Client: A histidine on a target loop, flanked by helical and hydrophobic surfaces, is this site's landmark. The target is an ABM domain-containing protein from Chloroflexota: MICYTTTFLAVPGFEKEVMTILREHVKQSKKEQGLIASQAYRSETEPRRFFVYHVFTDSADNDVRRATKFYGEYILASLHGMFDTESLLMDRYQPITEVDSRHLKTTGA

The starting binder is an antibody Fv: VH: EVQLVESGGGLVQPGGSLRLSCAASGFTYDNLNMHWVRQAPGKGLEWVAYINEGIGKKYYADSVKGRFTISADTSKNTAYLQMNSLRAEDTAVYYCARLGFDMLNGNYYVYYWGQGTLVTVSS VL: DIQMTQSPSSLSASVGDRVTITCRASQSISRNLAWYQQKPGKAPKLLIYSASILESGVPSRFSGSRSGTDFTLTISSLQPEDFATYYCQQPRSIRPTFGQGTKVEIK

Backbone model:
Amino acid sequence: MICYTTTFLAVPGFEKEVMTILREHVKQSKKEQGLIASQAYRSETEPRRFFVYHVFTDSADNDVRRATKFYGEYILASLHGMFDTESLLMDRYQPITEVDSRHLKTTGA
Amino acid sequence: EVQLVESGGGLVQPGGSLRLSCAASGFTYDNLNMHWVRQAPGKGLEWVAYINEGIGKKYYADSVKGRFTISADTSKNTAYLQMNSLRAEDTAVYYCARLGFDMLNGNYYVYYWGQGTLVTVSS
Amino acid sequence: DIQMTQSPSSLSASVGDRVTITCRASQSISRNLAWYQQKPGKAPKLLIYSASILESGVPSRFSGSRSGTDFTLTISSLQPEDFATYYCQQPRSIRPTFGQGTKVEIK
């Protein structure tokens, strides 16, 4: 299991467009084989800053290549002209706890 | 595996219209973010239009703005360029092209090109 | 828009020659520059992206370099199949732009 993280700054005035694309990305990411979880966040203290993570089932070299191609071709290419490419930071993490969706409880009823 | 195939080119008189198609295959995802690039005979490459389907935004070169319309139909994996009020200077081979992004180096590149379709505008 | 000024517009060379083509951006594009080869009747073929990284399958005789807004494509020893037109492109902006092209012809 491997987690990829990305952070970047939106170009000023494109924050809403970035949010639109990231929402669609998270929705469509469910189609990616081997993806366990994906979430996107906007910084509360730096409103142009965004954070995205993806958790994949495997950590083999093939999954790394697939993950970077998926993110590059689908997400970052779709953000063309909307983020500062020099602000992009990517990192890779091994989970130290299990990703368990059963901990997400029904609330409000 | 991944292919872009343009069609719809031909001979048309000035003031006429044509619709170009770019059929995409071998892509895994439901978006058709697509560029059109043209090349007049014996001339260089000129960017024409871009559609960002995910946000519904369309971008045009000044030379075609108001005359050309880019669109996409994801159910057919096809992008379109509607060309109206054609002029002699619009004579070119029209390519569709798709950009990728290299995460490791932080740069865009054109990932795929179609083979091109010829549009000839003459009296 | 970002203008790309490419030079020379054409050159004549012999097999085995070292060939250098330059491209200047009108403003900073960082390393966002690609080089393409185009043969008559064919679509452009990506040679180099990110200023200096060879696309898969491109011979090592091709290389790219950057100094500020100046970019260079070098063919270290020209081969018969390298006679073509070469274009630089900045894909950084949403409206990508191309250099005017350099035709490399047999001497």

Consultant: Every structure and binding verdict here is predicted, not measured. H: and L: mark the binder's heavy and light chains, numbered sequentially rather than by an antibody scheme; unprefixed residues are the target's.

Client: Would H:p.Gly54Ala + L:p.Ser30Val disrupt binding?

Consultant: No, predicted binding looks undisturbed. H:Ala54 in CDR-H2 only grazes Ile21, His25 and Ser78. L:Val30 in CDR-L1 rests against Glu86 without serine's hydrogen bond, and L:Arg92 loses its salt bridge there. The start remains the working design.

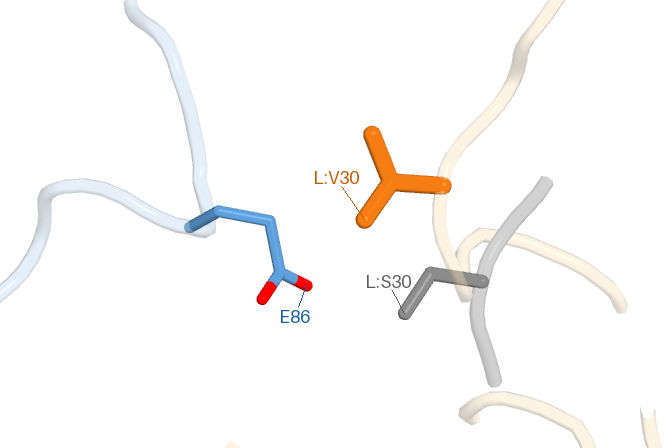
L:p.Ser30Val beside Glu86, with the old side chain gray, the new orange and the target blue. Only one of the repeated predictions is pictured each time, with dashes for its possible hydrogen bonds; the text follows the consensus of the predictions, so the two can differ.

Client: With H:p.Asn33Phe + H:p.Leu99Pro, is binding tightened or loosened?

Consultant: Tightened, by the look of the prediction. H:Phe33 in CDR-H1 trades a hydrogen bond to Ser78 for ring contact with Ala77 and Ser78. H:Pro99 meets His80 as leucine did, while H:Tyr111 gains a hydrogen bond to that histidine and H:Tyr109 one to Leu76's backbone. Proline may help shape CDR-H3, but the swaps' effects are inseparable. Both are kept.

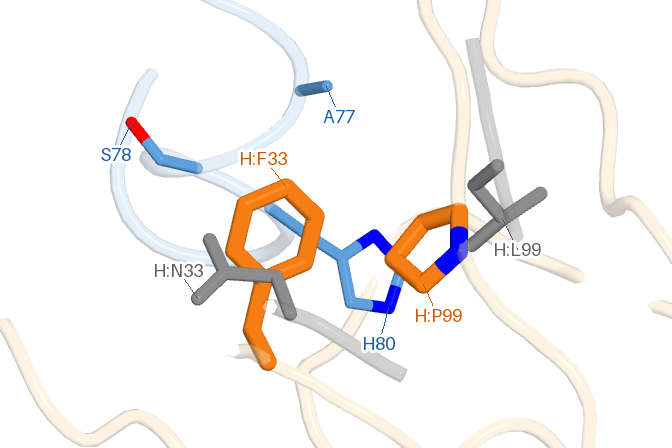
H:p.Asn33Phe + H:p.Leu99Pro with Ala77, Ser78 and His80.

Client: What does H:p.Tyr50Arg + H:p.Met103Arg do to affinity?

Consultant: Lowers it sharply in the model. H:Arg50 hydrogen-bonds to His80, but H:Arg103 abandons methionine's place against Thr68, Tyr71, Gly72, Leu76 and Met90. That largely nonpolar patch probably suits a charge poorly. Neither swap is kept.

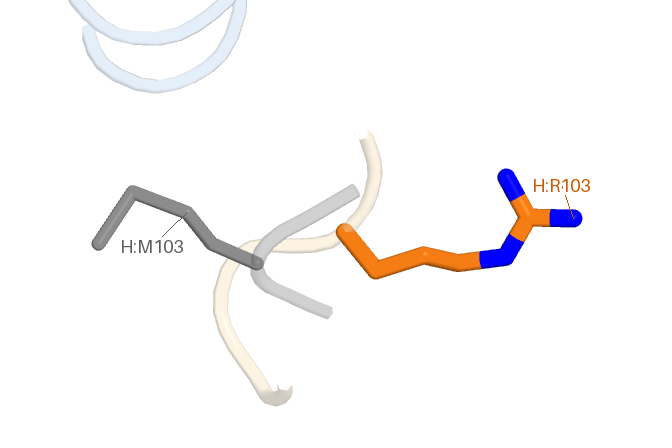
H:p.Met103Arg, with the old binder overlaid on the new pose and no target residue near enough to draw.

Client: Would H:p.Met103Ile + L:p.Pro91Ile disrupt binding?

Consultant: No, modelled binding is much the same. H:Ile103, still hydrophobic, retains Thr68, Tyr71 and Met90. L:Ile91 preserves a hydrogen bond to His80 made through its backbone, though H:Tyr111 and L:Ser93 lose theirs. The working design stands.

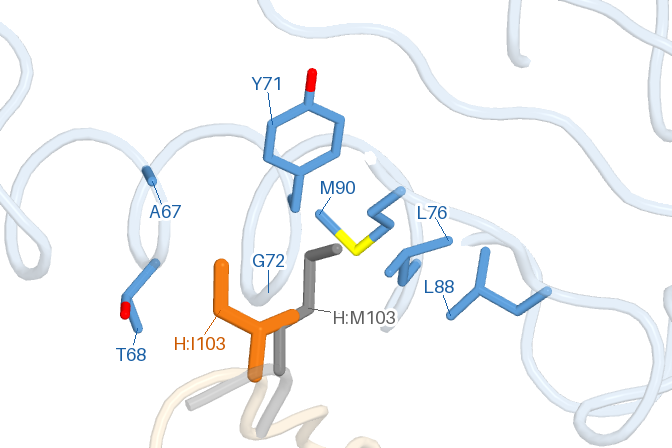
H:p.Met103Ile among Thr68, Tyr71, Leu76 and Met90.

Client: Does H:p.Asp30Thr + H:p.Lys57Ser tighten or loosen binding?

Consultant: Seemingly neither, as computed. H:Asp30 only skims Gln28 and Lys31, and H:Lys57 here just brushes Glu17, so removing their charges probably costs little. Threonine still skims Gln28; serine makes no lasting contact. Both are set aside.

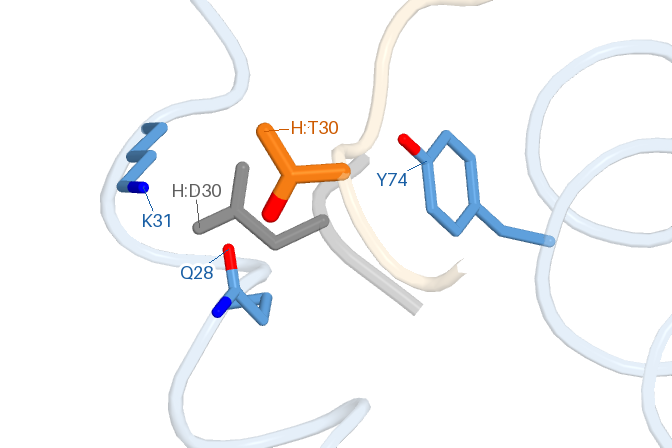
H:p.Asp30Thr near Gln28, Lys31 and Tyr74.

Client: What does H:p.Asn52Ser + H:p.Met103Thr do to affinity?

Consultant: Nothing meaningful; predicted affinity holds steady. H:Ser52 loses asparagine's hydrogen bond to the Ser78 backbone, and H:Thr103 keeps only Met90. Methionine's full reach therefore seems dispensable when the replacement is small and uncharged. Neither swap carries forward.

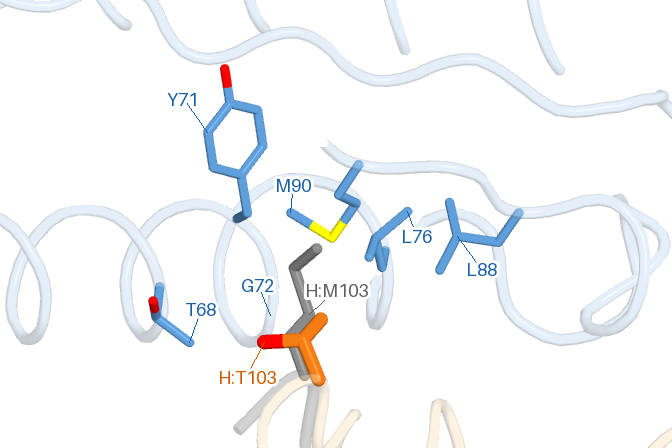
H:p.Met103Thr with Thr68, Tyr71, Leu76 and Met90.

Client: Would H:p.Asn31Leu + H:p.Phe101His disrupt binding?

Consultant: Yes, binding is predicted to weaken. H:Leu31 gains contact with Tyr74, but H:His101 in CDR-H3 holds only Gly72 and Leu76, giving up Ala77, Phe83, Thr85 and Leu88. A smaller, more polar ring likely covers this greasy surface poorly. The pair is dropped.

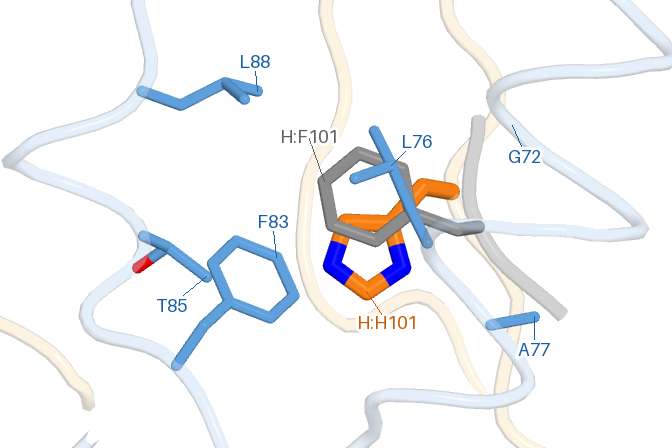
H:p.Phe101His among Gly72, Leu76, Phe83 and Leu88.

Client: With H:p.Gly54Ile + H:p.Gly100Val, is binding tightened or loosened?

Consultant: Tightened, the model suggests. Where the glycines hardly reach the target, H:Ile54 lies against Ile21, Glu24 and His25, and H:Val100 against Gly72 and Glu73. Branched side chains plausibly fill empty space. CDR-H1 also engages: H:Phe27 and H:Thr28 meet Glu73, and H:Tyr29 hydrogen-bonds to Glu32. Both swaps join the working design.

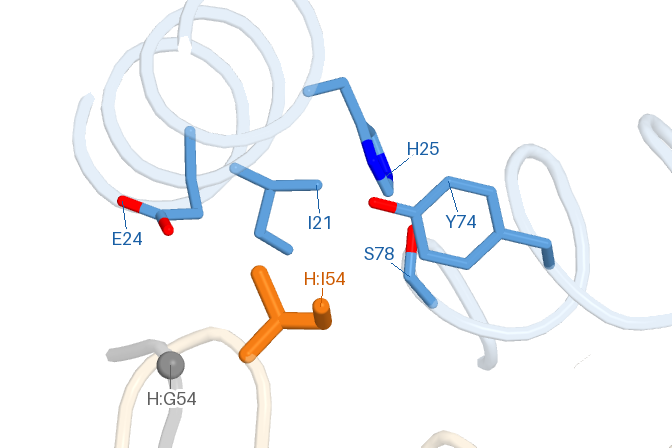
H:p.Gly54Ile beside Ile21, Glu24 and His25.

Client: How does H:p.Phe101Tyr + H:p.Tyr111Phe affect affinity?

Consultant: Computed affinity holds steady. H:Tyr101 keeps Leu76, Leu88 and the backbone hydrogen bond with Gly72, but loses Phe83 and Thr85. H:Phe111 still leans on His80 without the hydroxyl's bond, suggesting that the ring may suffice. The working design stays.

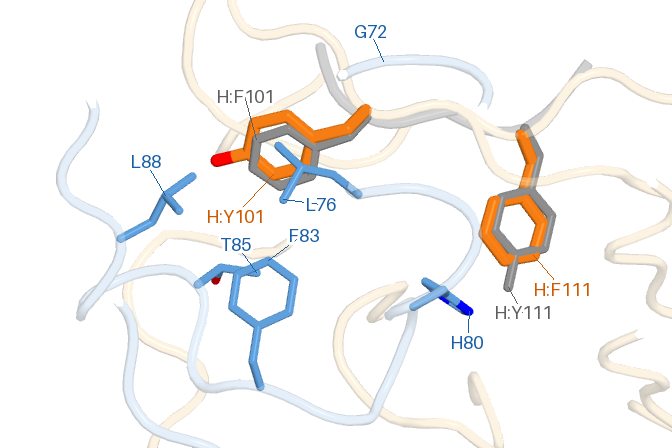
H:p.Phe101Tyr + H:p.Tyr111Phe with Gly72, Leu76, His80 and Leu88.

Client: Would H:p.Asn107Val + L:p.Ser30Asn disrupt binding?

Consultant: Yes, weaker binding is expected. H:Val107 loses faint contacts with Thr85 and Leu88, while L:Asn30 hydrogen-bonds to Glu86 as serine did, though less snugly. Farther away, CDR-H1 loses contacts with Glu73. That may matter, but the local changes don't explain it. Neither swap stays.

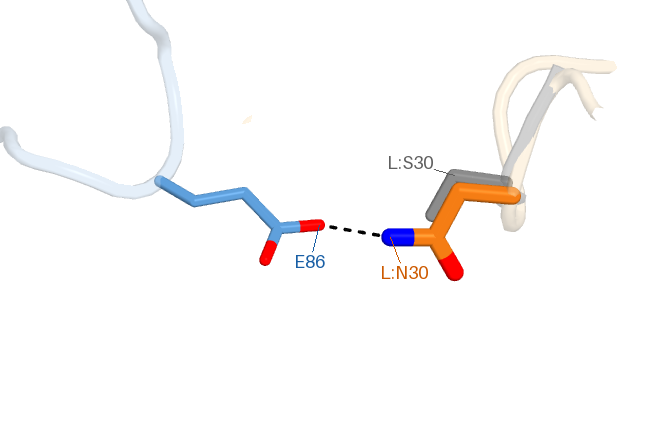
L:p.Ser30Asn beside Glu86, with the old binder overlaid on the new pose.

Client: Is binding tighter or looser with H:p.Lys57Phe + L:p.Ile94Val?

Consultant: Seemingly neither, in the prediction. H:Phe57 exchanges lysine's salt bridge with Glu17 for contact with Phe14 and Met82, the very residues that the shorter L:Val94 releases while keeping Gly81. Gains and losses may cancel, and the working design is unchanged.

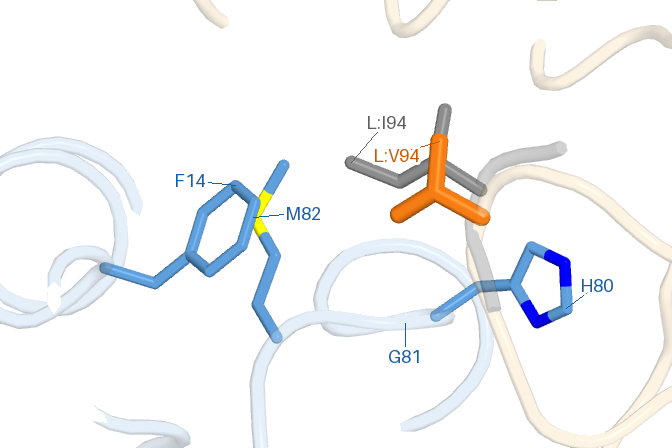
L:p.Ile94Val near Phe14, Gly81 and Met82.

Client: What does H:p.Ile55Phe + H:p.Tyr109Ser do to affinity?

Consultant: Lowers it greatly, as modelled. H:Phe55 keeps Ile21 and Met82 but loses Glu17 and Thr20. H:Ser109 appears too short to replace tyrosine, which touches Leu76, His80 and Thr85 and hydrogen-bonds to the target's backbone. CDR-H1 contacts with Glu73 go too. Both swaps are discarded.

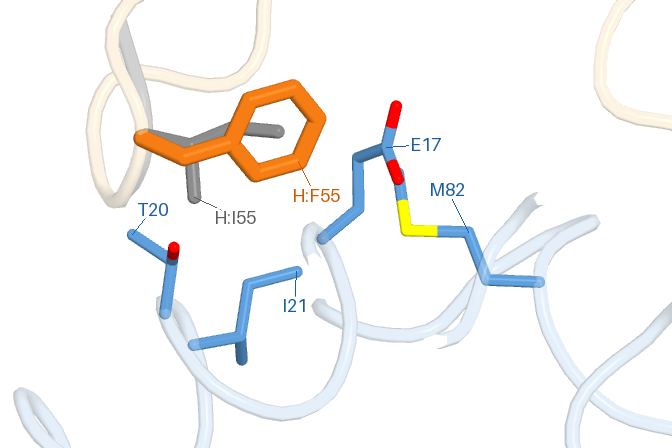
H:p.Ile55Phe with Glu17, Thr20, Ile21 and Met82.

Client: Would H:p.Asn31Asp + L:p.Ser30Asn disrupt binding?

Consultant: Yes, predicted binding suffers. H:Asp31 adds a hydrogen bond to Tyr74 and L:Asn30 keeps serine's Glu86 contacts, so the swapped positions offer no clear explanation. L:Ile94 does slip off Gly81 and Met82, which may contribute. This step isn't retained.

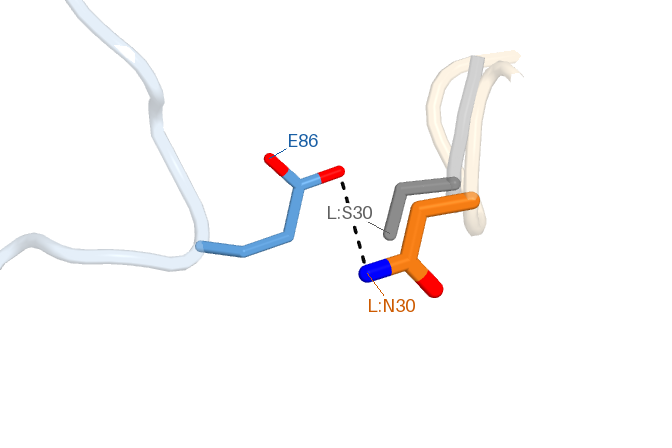
L:p.Ser30Asn next to Glu86.

Client: With H:p.Tyr109Lys + H:p.Tyr111Lys, is binding tightened or loosened?

Consultant: Loosened, by the look of the model. Both tyrosines contact His80, whereas neither lysine settles on the target, and CDR-H1 again loses Glu73 contacts. Flexible, charged chains seem poor substitutes for rings here. The tyrosines stay.

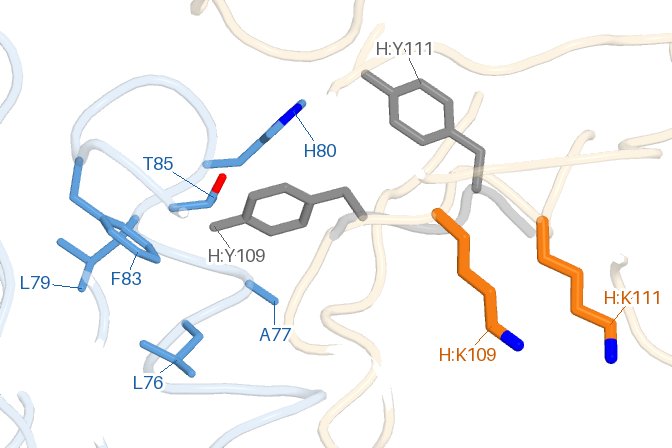
H:p.Tyr109Lys + H:p.Tyr111Lys with Leu76, His80 and Thr85.

Client: What does H:p.Tyr109Trp + L:p.Asn32Asp do to affinity?

Consultant: Raises it, according to the prediction. H:Trp109 gives up tyrosine's hydrogen bonds and Thr85 contact but spreads across Leu76, Ala77, His80 and Phe83. L:Asp32 keeps the hydrogen bond to Thr85 and nestles against it, despite Glu86's like charge nearby. Broader aromatic coverage may be the benefit, though either swap could contribute. Both are kept.

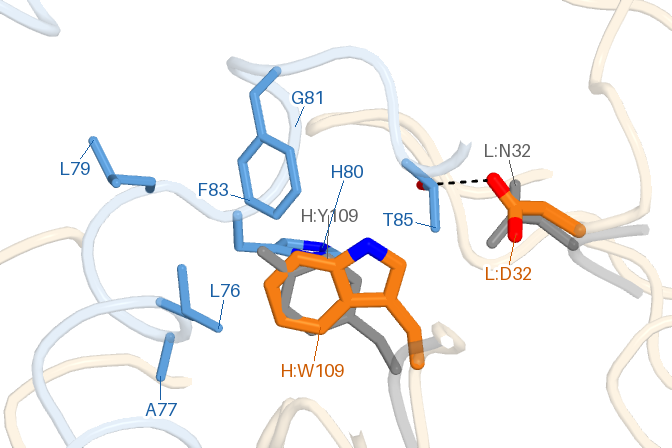
H:p.Tyr109Trp + L:p.Asn32Asp with Leu76, Ala77, His80, Phe83 and Thr85.

Client: Which design comes out best?

Consultant: The one carrying H:p.Asn33Phe + H:p.Gly54Ile + H:p.Leu99Pro + H:p.Gly100Val + H:p.Tyr109Trp + L:p.Asn32Asp. It has a confidently modelled interface and is predicted to bind far better than the start: VH: EVQLVESGGGLVQPGGSLRLSCAASGFTYDNLFMHWVRQAPGKGLEWVAYINEIIGKKYYADSVKGRFTISADTSKNTAYLQMNSLRAEDTAVYYCARPVFDMLNGNYWVYYWGQGTLVTVSS VL: DIQMTQSPSSLSASVGDRVTITCRASQSISRDLAWYQQKPGKAPKLLIYSASILESGVPSRFSGSRSGTDFTLTISSLQPEDFATYYCQQPRSIRPTFGQGTKVEIK

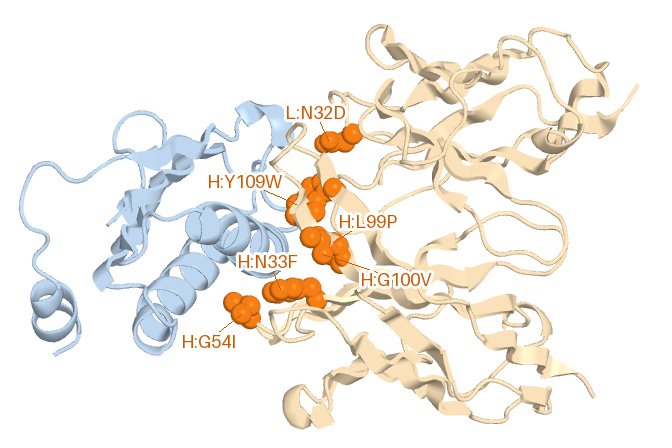
The final complex, with the target pale blue, the binder pale orange and side chains differing from the start as orange spheres.

Client: So what does this target want from a binder?

Consultant: The predictions favor aromatic rings around His80 and its neighbours, from H:Phe33, H:Tyr50, H:Trp109 and H:Tyr111, with H:Pro99 alongside. They favor a large ring like H:Phe101 over Leu76 and Leu88, and an uncharged residue like H:Met103 near Met90. Branched hydrophobics suit the helices: H:Ile54 and H:Ile55 at Ile21, and H:Val100 at Gly72 and Glu73, with CDR-H1 also holding Glu73.

Several hydrogen bonds, and the Glu17 salt bridge, look exchangeable. The predictions disfavor designs with H:Arg103, H:His101, L:Asn30, or a small or charged residue in place of H:Trp109. Since every step pairs its swaps, each single-position preference remains an inference.